Student: The starting design is an 86-residue minibinder against UPF0122 protein DXB92_02580 from Ruminococcus. How does it sit?

Target: MSKDLRFAMLLDCYGEFLTPHQYRLTELYYCADLSLSEIAEIVGITRQGVRDGIKRGEQILQEMEDKLQFAARFNALRENYSAIASTLQSIQTQTADQPQVQTACREAMEAVHHGLELL

Starting binder: SLEELFEEFRPLKIEGYKLLDQNGGSPEARRRVRAIMDEIRAVRAEAEEADPDDVERNEEFAAQVRELIELMREFIADQEELRRRQ

The predicted pose of the binder on its target:
């Protein structure tokens, strides 16, 4: 069964709402991409204890996202910036002999990079 | 090969996370290991979509993974040094 790797992004947004134990288990599962058995060995608890802790962490993360939608909004903004960057690169490729256009594209690209830094 | 590099990385990520846990998981250390993990996942995803016969592209992936292996080894060494000072 494939992991829902959205939870790695949700952990970035809302990890402070988890207990340290829930955070640790959820991070190992989604960010380190370890199996329940590997996590159980690292943490020193049963495989079922790992599963229970991850499930509680997932529930909290999903509840926060249901209310705030920060991960969905950040992802949409990131996709927009990526599309703008691609368009600017295409314009630069097509207008290599037009210095004013090249300068405008570089300035717009700086705004894209600044926007990505705010996420 | 690229798959051999990914297999070399796996025990390093396990060791890195064990040390992170043992040292209390500071926010800075957690961000550092997470950045490495995000990049390794991105390289694997891009490599899976790439033309296996594109030699130049696949060598770029291998170079990226080798760099990430070194960053993880460096992280592990720093975490081991932190434990010694405690």
């Amino acid at each position: 069964m494939s992991k829902d790797l959205r939870f790695a992004m949700l952990l970035d947004c809302y990890g402070e709402f988890l207990t340290p134990h829930q955070y640790r288990l959820t991070e190992l599962y989604y960010c380190a991409d370890l199996s329940l058995s590997e996590i159980a060995e690292i943490v020193g608890i049963t495989r079922q204890g790992v599963r229970d802790g991850i499930k509680r962490g997932e529930q909290i993360l999903q509840e926060m996202e249901d209310k705030l939608q920060f991960a969905a909004r950040f992802n949409a903004l990131r996709e927009n910036y990526s599309a703008i960057a691609s368009t600017l690169q295409s314009i630069q490729t097509q207008t290599a002999d037009q210095p004013q256009v090249q300068t405008a594209c570089r300035e717009a690209m700086e705004a894209v990079h600044h926007g990505l830094e705010l996420l | 090969s690229l798959e051999e590099l990914f297999e070399e990385f796996r025990p390093l990520k396990i060791e890195g996370y064990k040390l992170l846990d043992q040292n209390g998981g500071s926010p800075e250390a957690r961000r550092r290991v997470r950045a490495i993990m995000d990049e390794i996942r991105a390289v694997r995803a891009e490599a899976e979509e790439a033309d296996p016969d594109d030699v130049e592209r696949n060598e770029e992936f291998a170079a990226q993974v080798r760099e990430l292996i070194e960053l993880m080894r460096e992280f592990i060494a720093d975490q081991e040094e932190l434990r010694r000072r405690q």

Tutor: Two helices face the target. On the first, R10 and D21 form salt bridges with target E38 and R24, while K13, I14, Y17 and K18 meet the patch of target L28, A32, L34 and I42. On the second, R30 and R34 pair with target E27 and D12, M37 rests on target A32, and R41 hydrogen-bonds to the backbone of target C31. All structures and binding outcomes here are predictions, with no affinity measurements behind them.

Student: What do the binder mutations I14T and R41L do?

Tutor: Predicted binding is reduced. T14 only grazes target L34 and I42, where isoleucine packed, and leucine cannot make R41's hydrogen bond. Either loss could matter.

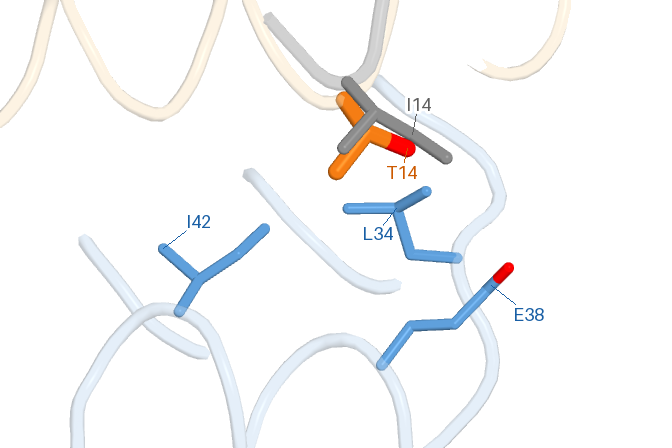
I14T near target L34, E38 and I42, with the old side chain gray, the new one orange and target residues blue. The close-ups each come from a single predicted structure, whose polar contacts are dashed; the text counts only contacts that most of the models share.

Student: And Y17I with R34V?

Tutor: Computed binding goes down sharply, and the mutant has no reliable pose. It gives up both the ring on target L28 and A32 and the charge paired with target D12.

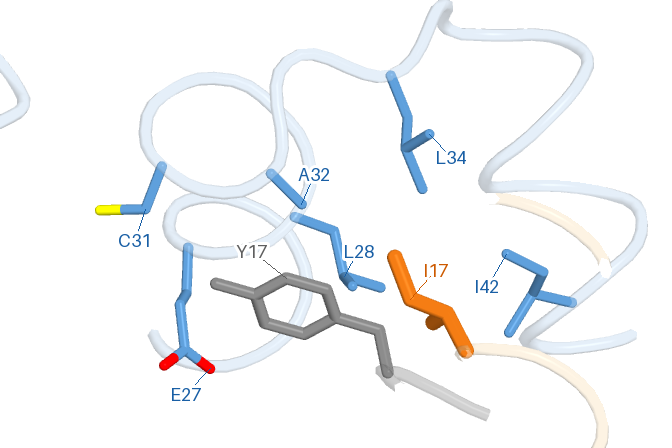
Y17I near target L28 and A32.

Student: How about I14P alone?

Tutor: It is predicted to be harmless, though no gain. Packing on target L34 and I42 fades, and binder K13 loses its hydrogen bond to target A32. Proline also tends to strain helices, so the tolerance is unexplained, but I14's packing seems dispensable.

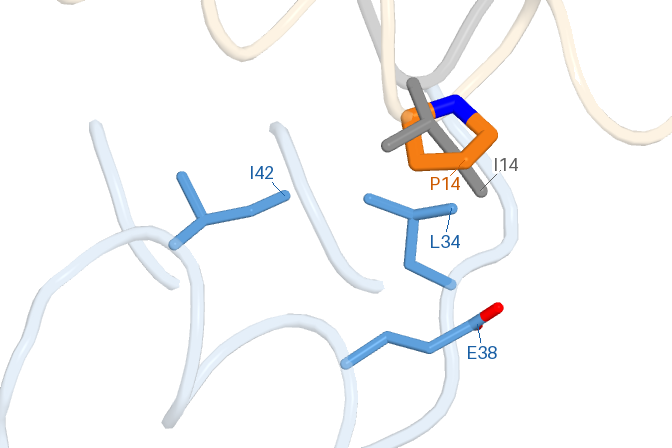
I14P beside target L34, E38 and I42.

Student: What about Y17W with D21E?

Tutor: This mutant comes out ahead in the prediction and becomes the incumbent. The larger ring keeps target L28 and A32 and adds E27 and C31. The longer E21 retains the salt bridge with target R24 and reaches I42. Binder K13 and R34 also gain bridges to target D33 and E27. Broader coverage probably helps, though the mutations share the credit.

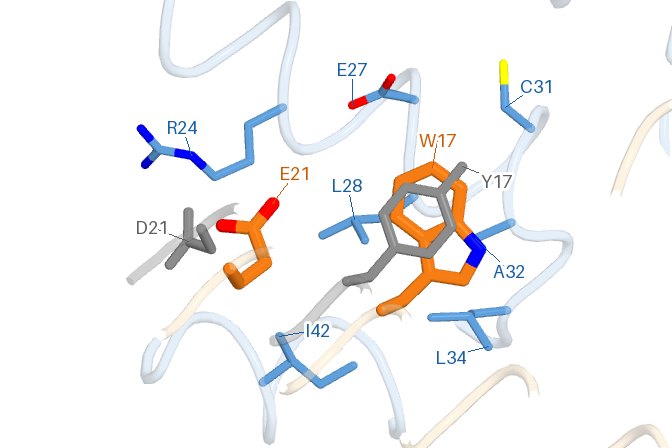
Y17W and D21E with target R24, E27, L28, C31 and A32.

Student: What happens with K13S?

Tutor: The modelled interface deteriorates. Lysine bonded to the backbone of target A32 and D33, paired with D33's charge and lay against L34. Serine makes no lasting contact, presumably lacking the reach and charge for this loop.

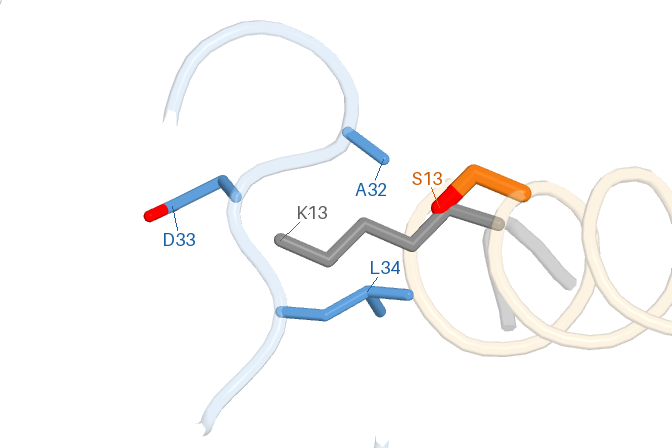
K13S facing target A32, D33 and L34.

Student: And R41F?

Tutor: Predicted binding is improved, so F41 joins W17 and E21 in the incumbent. A hydrogen bond to the backbone of target C31 gives way to a ring packed on C31 and D33. This spot apparently rewards a broad nonpolar face more than that bond.

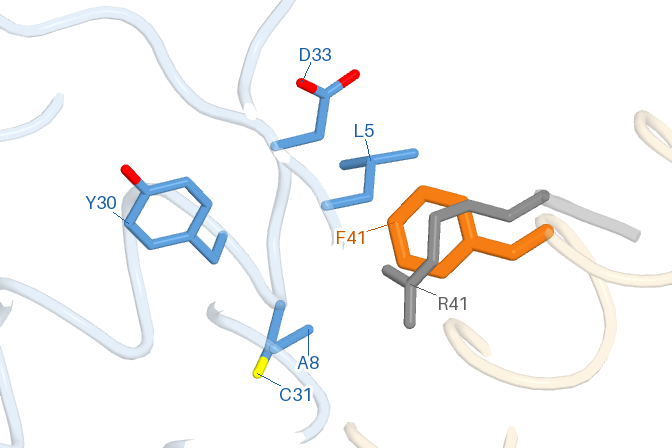
R41F near target Y30, C31 and D33.

Student: What do R10N and W17A do together?

Tutor: They are predicted to be harmful. Neutral N10 loses the salt bridge with target E38, and alanine leaves largely bare the surface that tryptophan covered on target E27, L28 and A32. Binder K13, R30 and R34 shed contacts too.

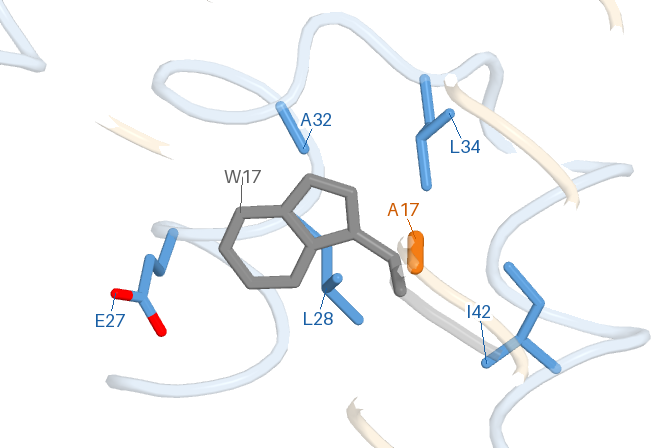
W17A facing target E27, L28 and A32.

Student: How does I14R with W17Y fare?

Tutor: It comes out behind in the prediction. R14 adds a salt bridge with target E38, but the smaller ring no longer reaches target E27, and binder K13 loses its bridge to target D33. The new charge pair seems not to cover those losses.

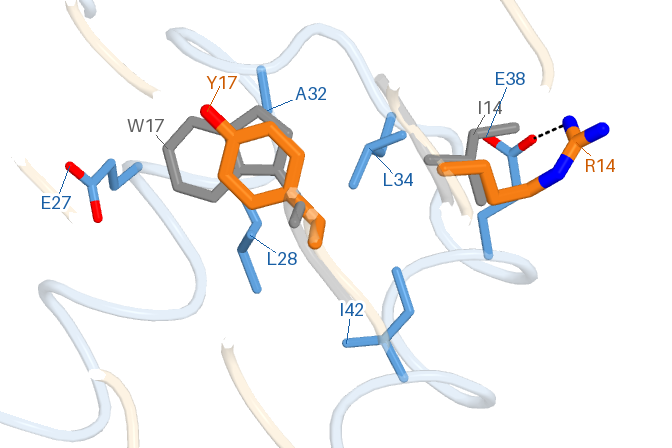
W17Y and I14R with target E27, L28, A32 and E38.

Student: What about E21Y with I76V?

Tutor: Computed binding goes up, and both mutations enter the incumbent. Y21 gives up the salt bridge with target R24, instead packing on R24 and L28 and hydrogen-bonding to E27. Binder W17 also settles onto target C31. Position 76, on the binder's third helix, has no steady target contact either way, so tyrosine is the likelier cause, though it is not isolated.

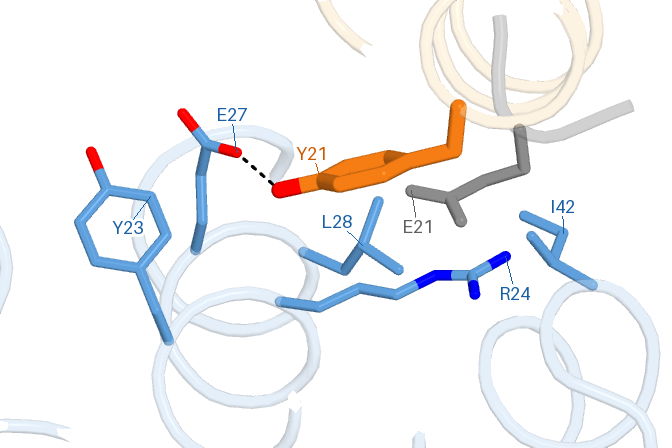
E21Y among target R24, E27 and L28.

Student: And Y21I with R34E?

Tutor: The modelled interface deteriorates badly. I21 still packs on target R24 and L28 but cannot hydrogen-bond to E27. Binder R34 bridged target D12 and E27, whereas glutamate breaks both pairs and puts a negative charge near E27, which should repel it.

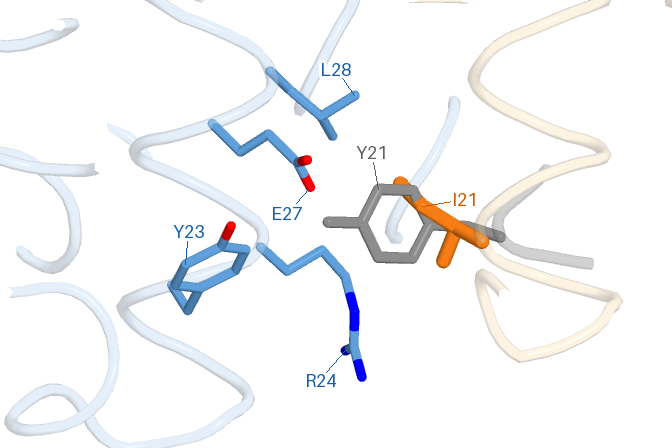
Y21I near target R24, E27 and L28.

Student: What comes of K13H with W17R?

Tutor: Predicted binding is greatly reduced, with no dependable placement of the binder. Histidine is shorter than lysine and mostly neutral, while arginine brings charge to the nonpolar target L28, C31 and A32. Both could contribute.

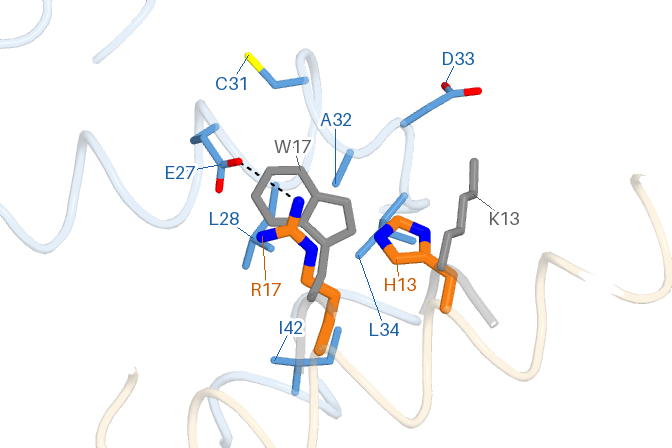
W17R and K13H near target L28, C31, A32 and D33.

Student: And Y21F with F41A?

Tutor: Computed binding goes down. Lacking the hydroxyl, F21 loses the bond to target E27 and packs on R24, I42 and V43. A41 no longer covers target C31 and D33. The cost cannot be divided between them.

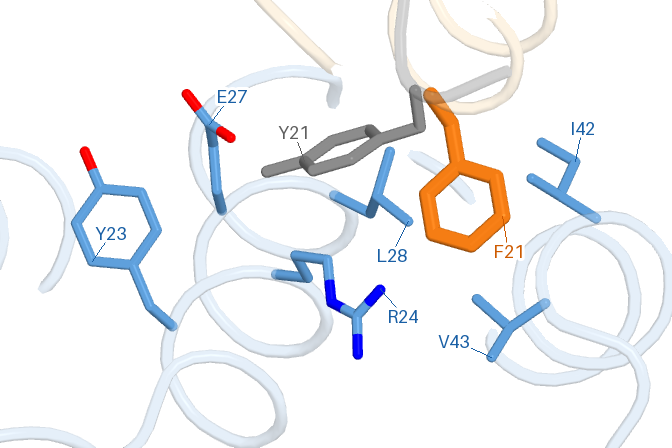
Y21F with target R24, E27, I42 and V43.

Student: What if K13H is paired with I14K?

Tutor: The pair is predicted to be harmful. H13 keeps target A32 and L34 but loses the hydrogen bond and salt bridge to D33. K14 gains a bridge to target E41, which apparently does not compensate.

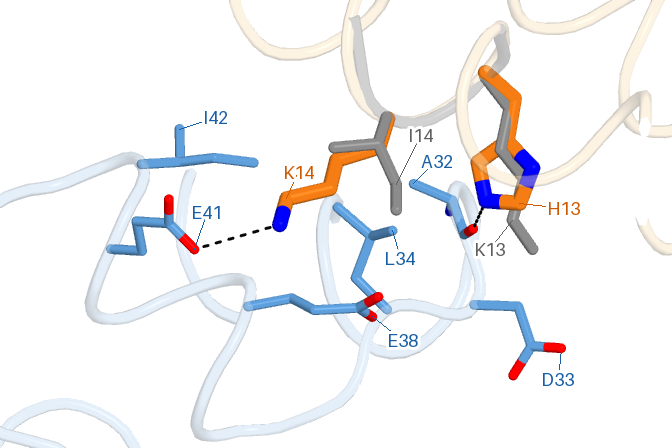
K13H and I14K near target D33, L34, E38 and E41.

Student: How about K13A with R30F?

Tutor: This mutant comes out far behind in the prediction, and its pose is uncertain. It removes the positive charges that paired with target D33 and E27, so probably weakens an anchor on each helix.

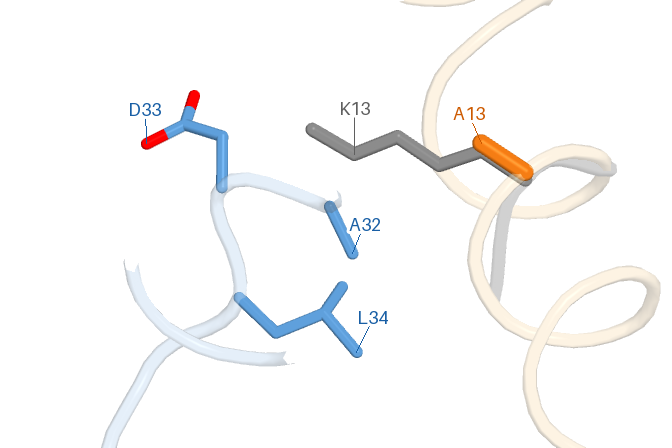
K13A, laid onto the earlier design's pose, near target A32, D33 and L34.

Student: And Y21R with R30I?

Tutor: Computed binding falls steeply, and no trustworthy pose emerges. Both replaced residues bonded to target E27. Arginine at 21 might also be repelled by target R24, but that is conjecture.

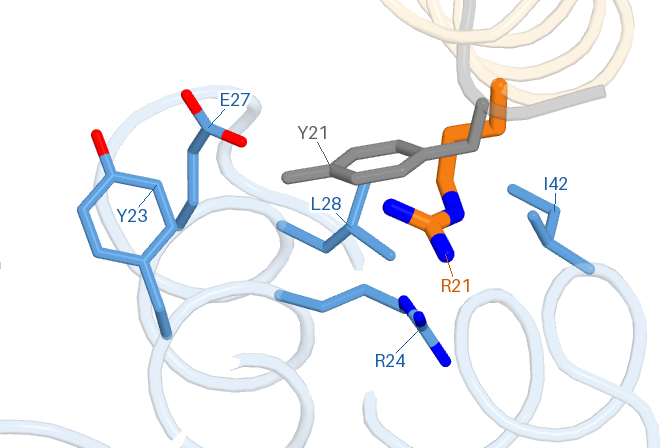
Y21R near target R24, E27 and L28.

Student: What do I14L and Y21W do?

Tutor: Predicted binding is reduced. L14 adds packing on target L34 and I42, while W21 keeps target R24 and L28 but loses the bond to E27. That bond may matter more than added bulk.

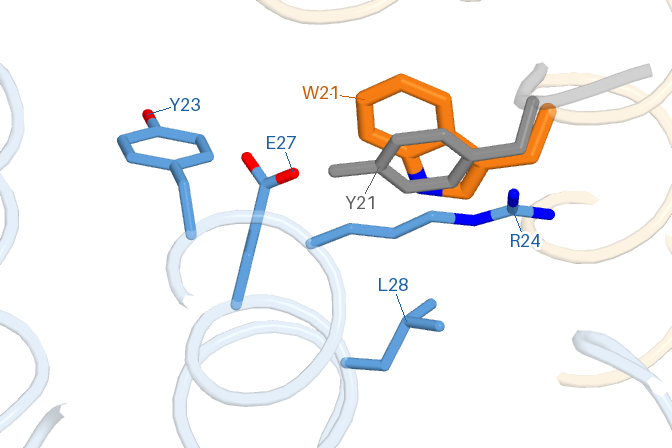
Y21W beside target R24, E27 and L28.

Student: And W17F with R34E?

Tutor: The modelled interface deteriorates severely. F17 keeps target L28 and A32 but not E27 or C31, and E34 again trades its salt bridges for a like charge near target E27. Both mutants carrying R34E fare very poorly, which implicates the charge reversal without isolating it.

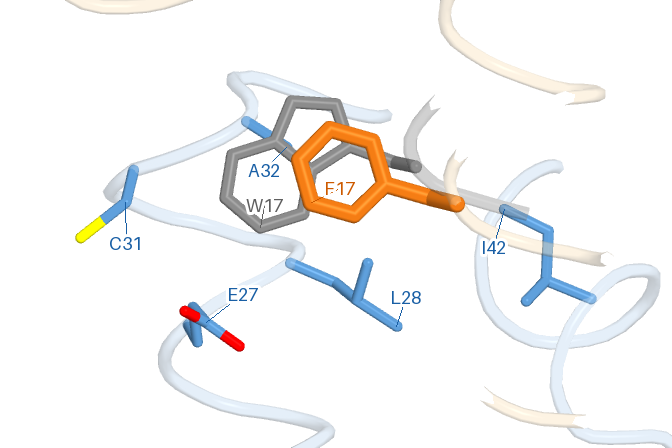
W17F near target E27, L28, C31 and A32.

Student: Which design is best overall?

Tutor: The incumbent, carrying Y17W, D21Y, R41F and I76V relative to the start. Its predicted binding is greatly improved, and its interface is modelled with confidence.

Final binder: SLEELFEEFRPLKIEGWKLLYQNGGSPEARRRVRAIMDEIFAVRAEAEEADPDDVERNEEFAAQVRELIELMREFVADQEELRRRQ

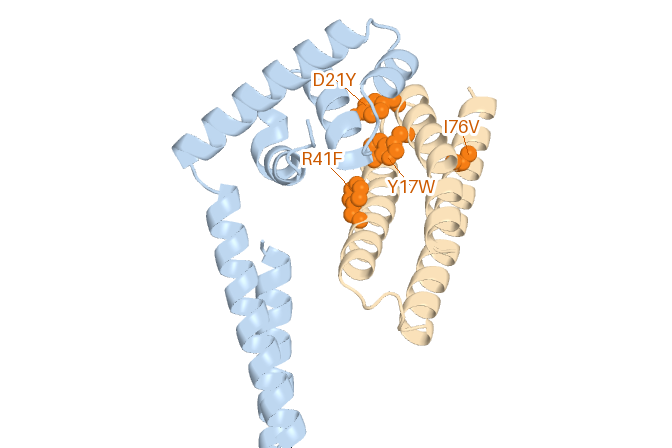
The final complex, with the target pale blue, the binder pale orange and side chains that differ from the start as orange spheres.

Student: So what does this target want from a binder?

Tutor: The predictions favor aromatic rings surrounded by long, positive side chains. On the binder, that means tryptophan at 17 over target L28, C31 and A32, phenylalanine at 41 on target C31 and D33, and tyrosine at 21, whose hydroxyl can reach target E27. Around them, K13 holds the loop at target D33, and R10, R30 and R34 meet the acidic target E38, E27 and D12. The single mutations at 13 and 41 give the clearest evidence, as the rest comes from pairs. Position 14 seems more forgiving, though no mutant with added charge or packing there comes out ahead. The predictions argue against shrinking the rings, shortening K13, stripping those arginines or, especially, placing an acid at 34.